The binder covered an exposed strand edge near the N-terminus of bacterial ribosome hibernation promoting factor, together with the loop that follows it and the start of the adjoining helix.

Target sequence: MQILITFKNVEPSDYLKTYVEEKLERLEKIMAAPGTADVVFQEEKQRKRVDVKLNGKGIEIHASEEGSAWNEAIDLVVDKVKKQLVRTKDKIQDHRPE

Starting minibinder, 88 residues: SLDDVPNVRFLSFEREGNFLIPVFEVEGFAARGSYDLEEGELEVPVGKGTTRIRIVRNAKDFGDEDNVEEAARRESLRLARKAVALLQ

Structure prediction before any mutation:
Amino acid sequence: MQILITFKNVEPSDYLKTYVEEKLERLEKIMAAPGTADVVFQEEKQRKRVDVKLNGKGIEIHASEEGSAWNEAIDLVVDKVKKQLVRTKDKIQDHRPE
Amino acid sequence: SLDDVPNVRFLSFEREGNFLIPVFEVEGFAARGSYDLEEGELEVPVGKGTTRIRIVRNAKDFGDEDNVEEAARRESLRLARKAVALLQ
Repeated sequence: MQILITFKNVEPSDYLKTYVEEKLERLEKIMAAPGTADVVFQEEKQRKRVDVKLNGKGIEIHASEEGSAWNEAIDLVVDKVKKQLVRTKDKIQDHRPE
Repeated sequence: SLDDVPNVRFLSFEREGNFLIPVFEVEGFAARGSYDLEEGELEVPVGKGTTRIRIVRNAKDFGDEDNVEEAARRESLRLARKAVALLQ
């Protein structure tokens, strides 16, 4: 998976990078084909916001979440993306040729 | 420590309209940021391999009205070093 991580008015953090990368790599296992992920970390007025755009073959998903802690916001947004990804996969029906 | 971070060196500014463009050397290759003087927004992108890093700062957090170029030079170099360190 290709991953772009943006720290917008947030001090860059190896912890945040590693935490979100590991969760996104687990989602890639569901995607059937390699994709791209755009992650934006943004902080405003003590609220921590994470935006994720996930793109792949037949996949275009955008989710946003906020929390009081980064781990919470990341967990929530990744769970939203996962739910949308599963729904997208179910709708497509797997007719892949051998 | 400088031993733990690849060599990142500020080379020059270029100017294109309302943008001031810091140019860096990262391990012998040139890299370019952008500083939007009108919006007060500095962007430093660094990318190698499958993960790329972009850092965005507002001038309210680093700016110096008396020394705009020096503040931008210092902050862009700091951000470039941080982005490169994350890609180690």

Binder residues 50 to 58, mostly in strand 5, lay along this edge, with Thr50, Arg52, Arg54 and Val56 forming a ladder of backbone hydrogen bonds to target Ile3, Ile5, Phe7 and Asn9. Binder helix 2 brought Arg78, Lys82 and Leu86 against the target loop around Glu11 and Pro12. All structures and binding outcomes here were computed, not measured. Each trial made substitutions in the running best binder, initially the starting design, and was compared with it.

## Trial 1

Isoleucine 53 to leucine, arginine 57 to leucine and lysine 82 to glutamine greatly reduced predicted binding. Ile53 had rested against target Phe7 and Lys17, while Arg57 and Lys82 had formed salt bridges with target Glu11. Removing both positive charges may have weakened the hold on the loop, but the variant could not be placed reliably.

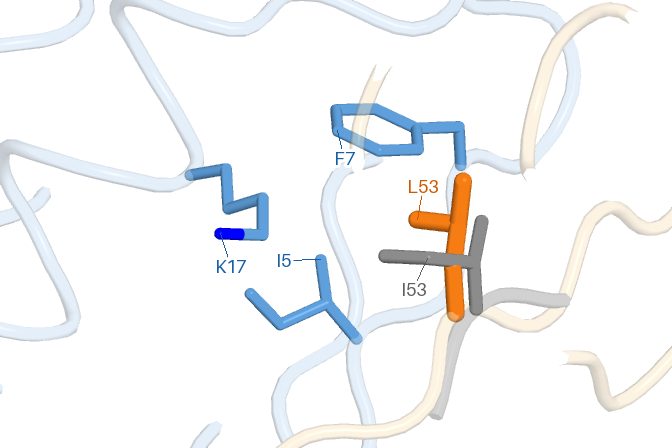
Isoleucine 53 to leucine is shown near target Ile5, Phe7 and Lys17, with the old side chain gray, the new one orange and target residues blue. These views use one predicted model apiece and draw its polar contacts as dashes; the description keeps to bonds found in a majority of the models.

## Trial 2

Valine 56 to leucine, arginine 57 to asparagine and lysine 82 to leucine were predicted to be very harmful. Leu56 preserved the backbone pairing and the contact with target Lys8, and Leu82 still met target Pro12. However, Asn57 only grazed target Asn9, both substituted basic residues lost their salt bridges to target Glu11, and binder Leu86 lost its backbone hydrogen bond to target Lys17. Nonpolar packing apparently could not replace these polar interactions.

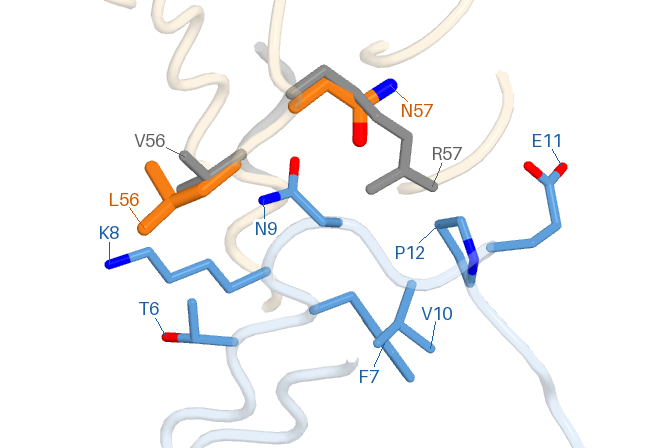
Valine 56 to leucine and arginine 57 to asparagine are shown along target Thr6 to Pro12.

## Trial 3

Isoleucine 53 to tryptophan with aspartate 61 to histidine was expected to reduce affinity sharply. Asp61 had only brushed target Asn9, whereas Ile53 sat within the interface. A bulky indole may not have fitted against target Phe7 and Lys17, though no dependable complex emerged to confirm this.

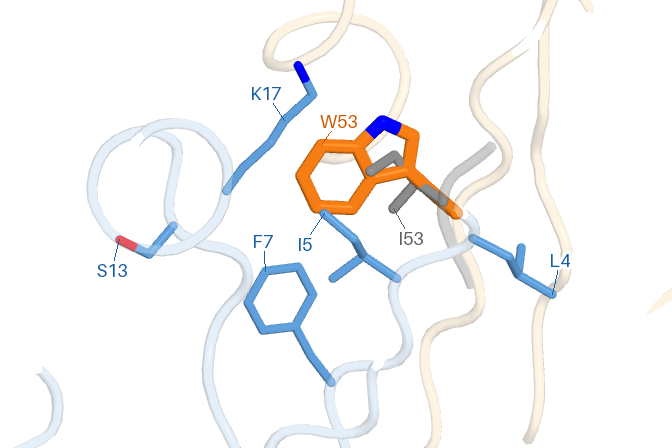
Isoleucine 53 to tryptophan is shown near target Ile5, Phe7 and Lys17.

## Trial 4

With alanine 31 to proline, threonine 50 to lysine and arginine 52 to glutamine, predicted binding was greatly reduced. Thr50 and Arg52 had paired with the target strand through their backbones, which the replacements could in principle also do. Ala31 had no stable target contact, but proline lacks an amide hydrogen and might have disturbed binder strand 3. The variant's placement was too uncertain to settle the cause.

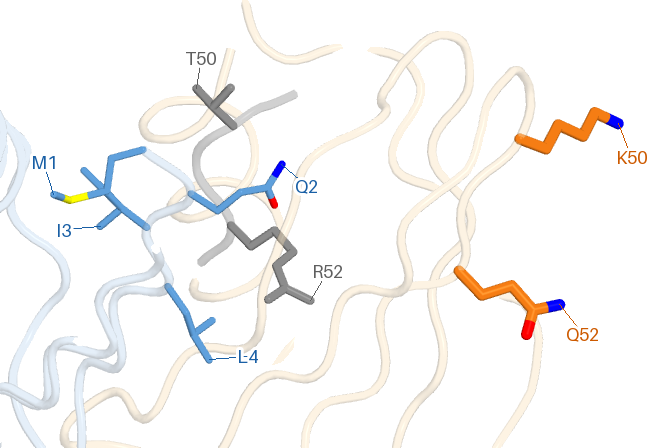
Arginine 52 to glutamine and threonine 50 to lysine are overlaid on the earlier pose beside target Met1 to Leu4.

## Trial 5

Threonine 51 to arginine and arginine 57 to asparagine were predicted to be strongly harmful. Thr51 had hydrogen-bonded to target Glu21, and Arg57 had reached target Glu11 and the Val10 backbone. No reliable bound arrangement was found. Asparagine cannot form a salt bridge, and arginine may have been too long for position 51 despite its complementary charge.

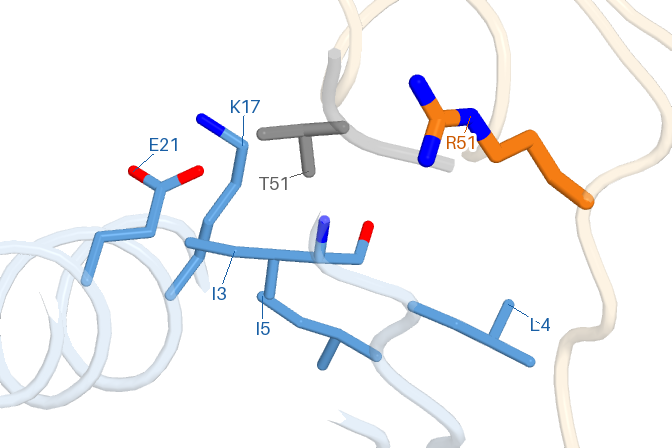
Threonine 51 to arginine is overlaid on the earlier pose near target Ile3, Ile5 and Glu21.

## Trial 6

Arginine 52 to lysine, arginine 78 to lysine and leucine 86 to tyrosine were expected to reduce affinity greatly. Arg52 had paired with the target strand, Arg78 had bridged to target Glu11, and Leu86 had nestled against target Phe7, Pro12 and Asp14. Charge was conserved, suggesting a problem of reach or shape, but the new contacts could not be established.

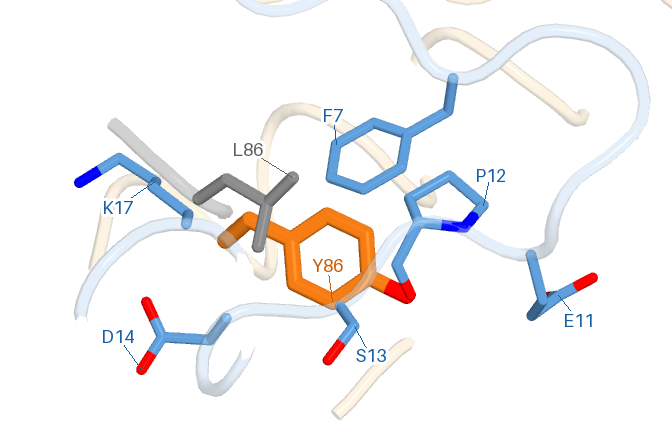
Leucine 86 to tyrosine is shown near target Phe7, Pro12 and Asp14.

## Trial 7

Isoleucine 53 to lysine plus arginine 57 to glutamate left predicted binding much reduced. The model offered no trustworthy complex. In the old arrangement, Lys53 would have put a charge against target Phe7 and Lys17, and Glu57 would have faced target Glu11, so repulsion between like charges was plausible at both sites.

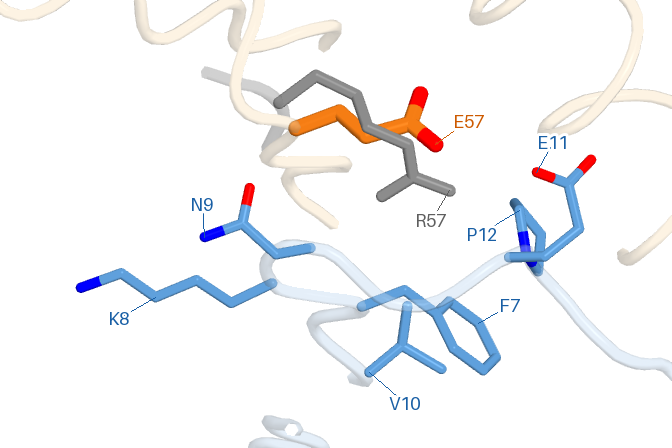
Arginine 57 to glutamate is overlaid on the earlier pose near target Val10 and Glu11.

## Trial 8

Threonine 51 to tyrosine and valine 56 to tryptophan were predicted to be highly harmful. The original residues had contacted target Glu21 and Lys8, respectively, and both were compact and beta-branched, a shape that favors strands. Large rings may have disrupted the pairing, although the variant's position on the target remained unresolved.

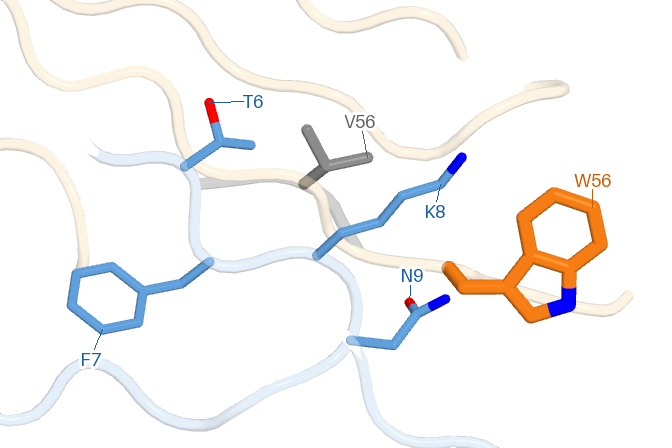
Valine 56 to tryptophan is overlaid on the earlier pose beside target Thr6 to Asn9.

## Trial 9

Isoleucine 53 to leucine with leucine 86 to phenylalanine reduced predicted binding. Leu53 touched target Ile5 instead of Phe7 and Lys17. Phe86 lay over target Pro12, Ser13 and Asp14, and binder Leu79 gained contact with Pro12. Neither substituted position now packed against target Phe7, which suggested that covering this ring mattered more than simply remaining hydrophobic.

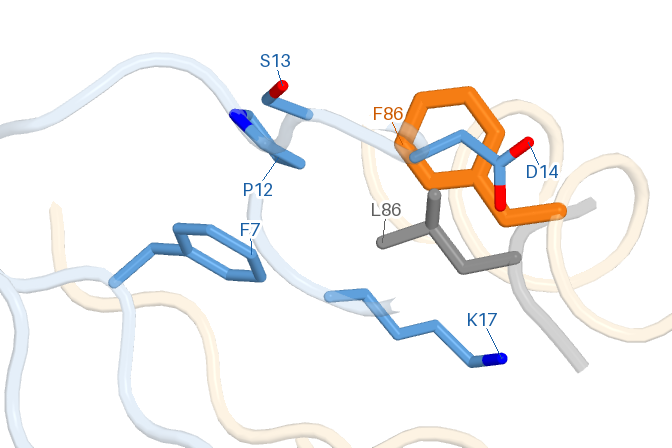
Leucine 86 to phenylalanine is shown near target Phe7, Pro12, Ser13 and Asp14.

## Trial 10

Threonine 50 to glutamine, threonine 51 to lysine and leucine 86 to tyrosine were expected to reduce affinity severely. Yet Gln50 added packing against target Gln2, Lys51 formed salt bridges with target Glu21 and Glu25, and Tyr86 hydrogen-bonded to the target Pro12 backbone. Meanwhile, position 86 left target Phe7, and binder Lys82 stopped packing against Pro12. New polar contacts must compete with water and perhaps could not repay the lost packing.

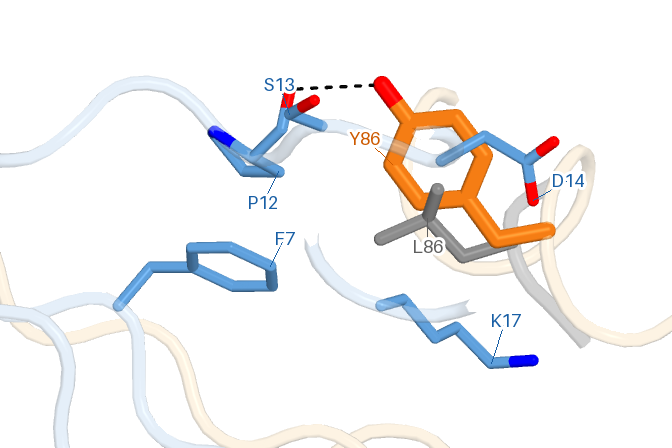
Leucine 86 to tyrosine is shown with target Phe7, Pro12, Asp14 and Lys17.

## Trial 11

Isoleucine 55 to valine, lysine 82 to arginine and leucine 87 to glutamate were predicted to be harmful. Val55 still met target Pro12, while Arg82 exchanged the salt bridge with target Glu11 for a hydrogen bond to the Pro12 backbone. Position 87 lost its faint contact with target Lys17. Binder Thr51 gained packing against target Ile3, Ile5 and Glu21, but binder Leu86 came away from target Phe7. The losses apparently outweighed the gains.

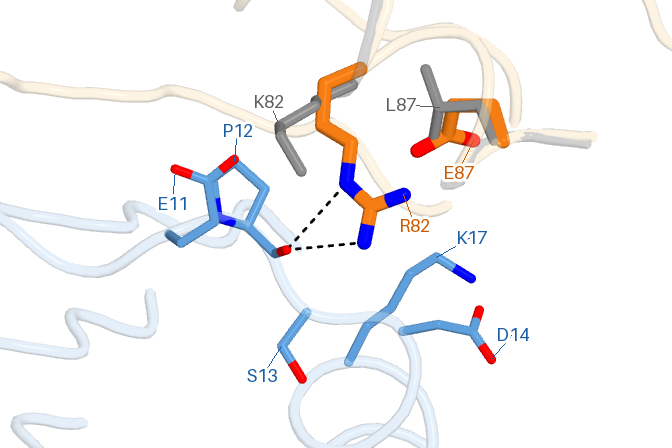
Lysine 82 to arginine and leucine 87 to glutamate are shown near target Glu11, Pro12 and Lys17.

## Trial 12

Glutamate 27 to aspartate, asparagine 58 to aspartate and leucine 77 to isoleucine improved predicted binding, and all three were carried forward in the running best. Asp58 kept the backbone hydrogen bond to target Asn9, and the other two positions had no lasting target contact before or after. Binder Leu86 lost its backbone bond to target Lys17. The contacts did not explain the gain, and no single substitution could be credited.

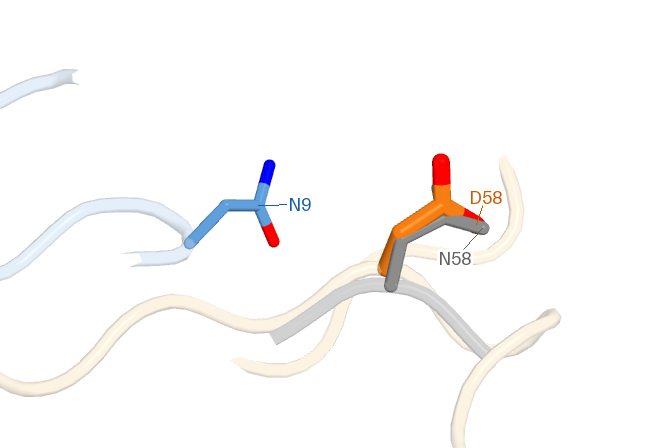
Asparagine 58 to aspartate is shown beside target Asn9.

## Trial 13

On the new running best, valine 56 to glutamate, lysine 82 to arginine and leucine 86 to phenylalanine were expected to reduce affinity greatly. Glutamate might have complemented target Lys8, which Val56 had leaned against, but it favors strands less than valine does. The helix substitutions may also have disturbed contacts with target Glu11 and Phe7, as seen in trials 11 and 9. No credible complex was available to check either idea.

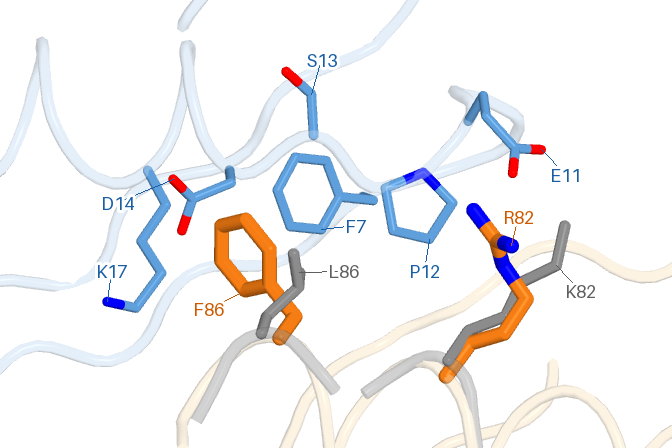
Leucine 86 to phenylalanine and lysine 82 to arginine are overlaid on the earlier pose near target Phe7, Glu11 and Pro12.

## Trial 14

Glycine 49 to histidine, threonine 51 to tryptophan and valine 56 to asparagine were predicted to be very harmful. Gly49 had skimmed target Gln2, Thr51 had bonded to target Glu21, and Val56 had paired with target Phe7 and Asn9. The variant could not be docked with confidence. A less flexible loop, crowding at 51 and a poorer strand former at 56 were all possible causes.

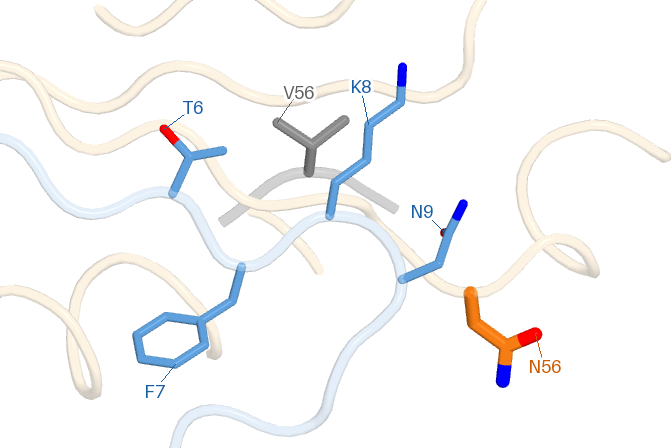
Valine 56 to asparagine is overlaid on the earlier pose beside target Thr6 to Asn9.

## Trial 15

After threonine 50 to glycine, isoleucine 53 to phenylalanine and arginine 54 to histidine, predicted binding was sharply reduced. The backbone ladder survived, Phe53 added contact with target Ile5, and binder Arg78 and Leu79 picked up target Glu11 and Pro12, respectively. His54 still touched target Thr6 but no longer Leu4. That loss, or glycine's flexibility, may have contributed, but the contacts gave little reason for so large a drop.

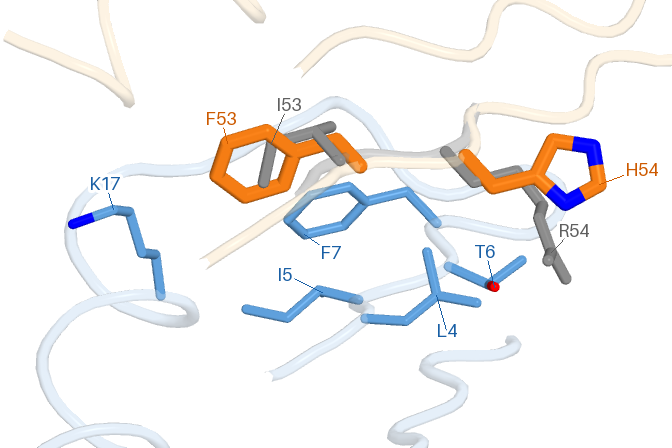
Arginine 54 to histidine and isoleucine 53 to phenylalanine are shown along target Leu4 to Phe7 and Lys17.

## Trial 16

Arginine 57 to valine, leucine 86 to alanine and leucine 87 to phenylalanine were expected to reduce affinity steeply. In the running best, Arg57 and Leu87 made only glancing contacts with target Asn9 and Lys17, whereas Leu86 covered target Phe7, Pro12, Ser13 and Asp14. Alanine was probably too small to fill that space, though the variant's bound structure stayed uncertain.

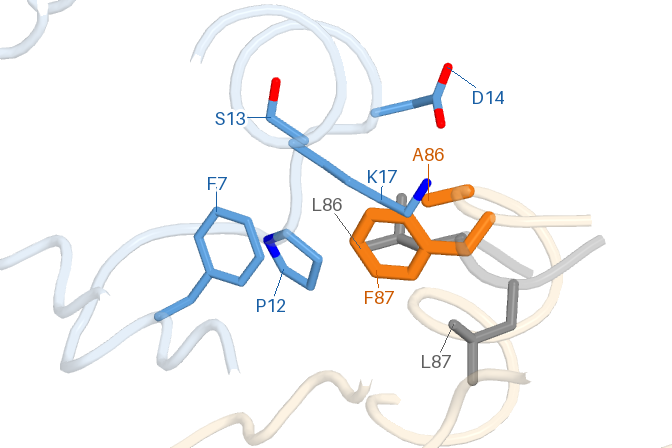
Leucine 86 to alanine and leucine 87 to phenylalanine are overlaid on the earlier pose near target Phe7, Pro12 and Lys17.

## Trial 17

The binder substitutions asparagine 7 to glycine and glutamate 69 to alanine were predicted to be helpful, and both joined the running best. Neither position contacted the target consistently, before or after, so the interface offered no explanation. Glycine can relieve strain in a loop and alanine favors helices, making an effect on the binder's own fold plausible.

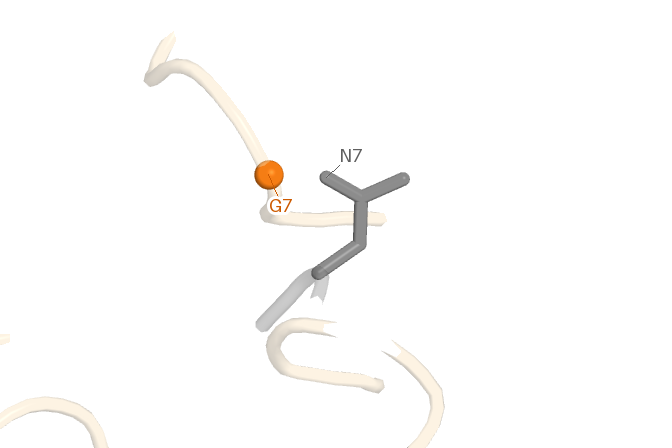
Binder asparagine 7 to glycine is shown, with no target residue close enough to draw.

## Trial 18

Arginine 32 to valine with glycine 47 to arginine greatly reduced predicted binding. Position 32 remained outside the interface, and Arg47 merely brushed target Gln2. Binder Thr50 and Arg52 gained packing against target Gln2 and Leu4, and binder Arg57 bonded to the target Phe7 backbone, but binder Thr51 lost its hydrogen bond to target Glu21. Replacing the glycine may have reshaped the loop leading into strand 5.

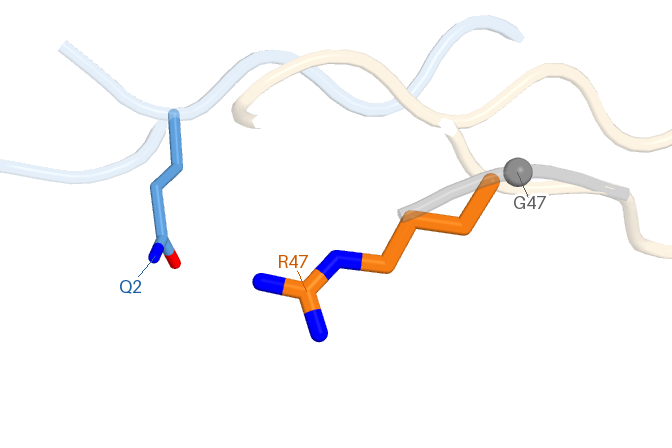
Glycine 47 to arginine is shown near target Gln2.

## Trial 19

Alanine 30 to proline, serine 34 to alanine and glycine 47 to glutamine were expected to reduce affinity. None of these positions held a steady target contact in either design. Again, binder Thr50 and Arg52 gained packing against target Gln2 and Leu4 while binder Thr51 lost its bond to target Glu21. The repeated pattern suggested a role for Gly47, although neither trial isolated it.

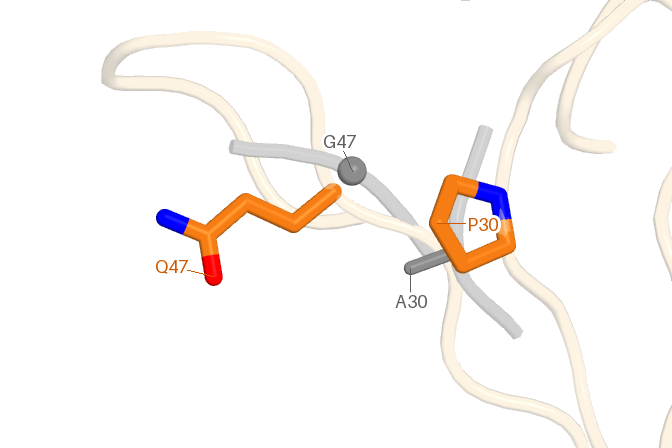
Alanine 30 to proline and glycine 47 to glutamine are shown, with no target residue close enough to draw.

## The overall best design

The design from trial 17 was the overall best, with a confidently modelled interface and greatly improved predicted binding relative to the start. It carried asparagine 7 to glycine, glutamate 27 to aspartate, asparagine 58 to aspartate, glutamate 69 to alanine and leucine 77 to isoleucine.

Final sequence: SLDDVPGVRFLSFEREGNFLIPVFEVDGFAARGSYDLEEGELEVPVGKGTTRIRIVRDAKDFGDEDNVAEAARRESIRLARKAVALLQ

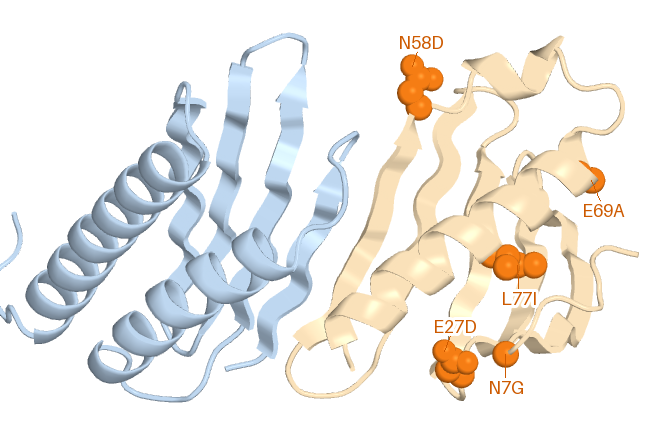
The final complex is shown with the target pale blue, the binder pale orange and side chains that differ from the start as orange spheres.

## What the target wanted

The predictions favored a binder strand paired through positions 50, 52, 54 and 56 with the backbone of target Ile3, Ile5, Phe7 and Asn9, extended by a backbone bond from Asp58 to target Asn9. Compact, beta-branched side chains suited this strand: Thr51 bonding to target Glu21, Ile53 against target Phe7 and Lys17, Ile55 against target Pro12, and Val56 against target Lys8.

On helix 2, the predictions favored Lys82, which combined a salt bridge to target Glu11 with packing against Pro12, and Leu86, a medium-sized aliphatic residue reaching both target Phe7 and the loop. The starting salt bridges from binder Arg57 and Arg78 were absent from the final interface and so appeared dispensable there.

Because substitutions always came in groups, these preferences remained inferences. The predictions argued against large rings or new charges at binder positions 51, 53 and 56, aromatic residues or alanine at 86, and replacing Lys82 or Gly47, even where new contacts appeared. They favored preserving the paired strand and the packing around target Phe7 and Pro12, with modest substitutions at the rim of the interface or away from it.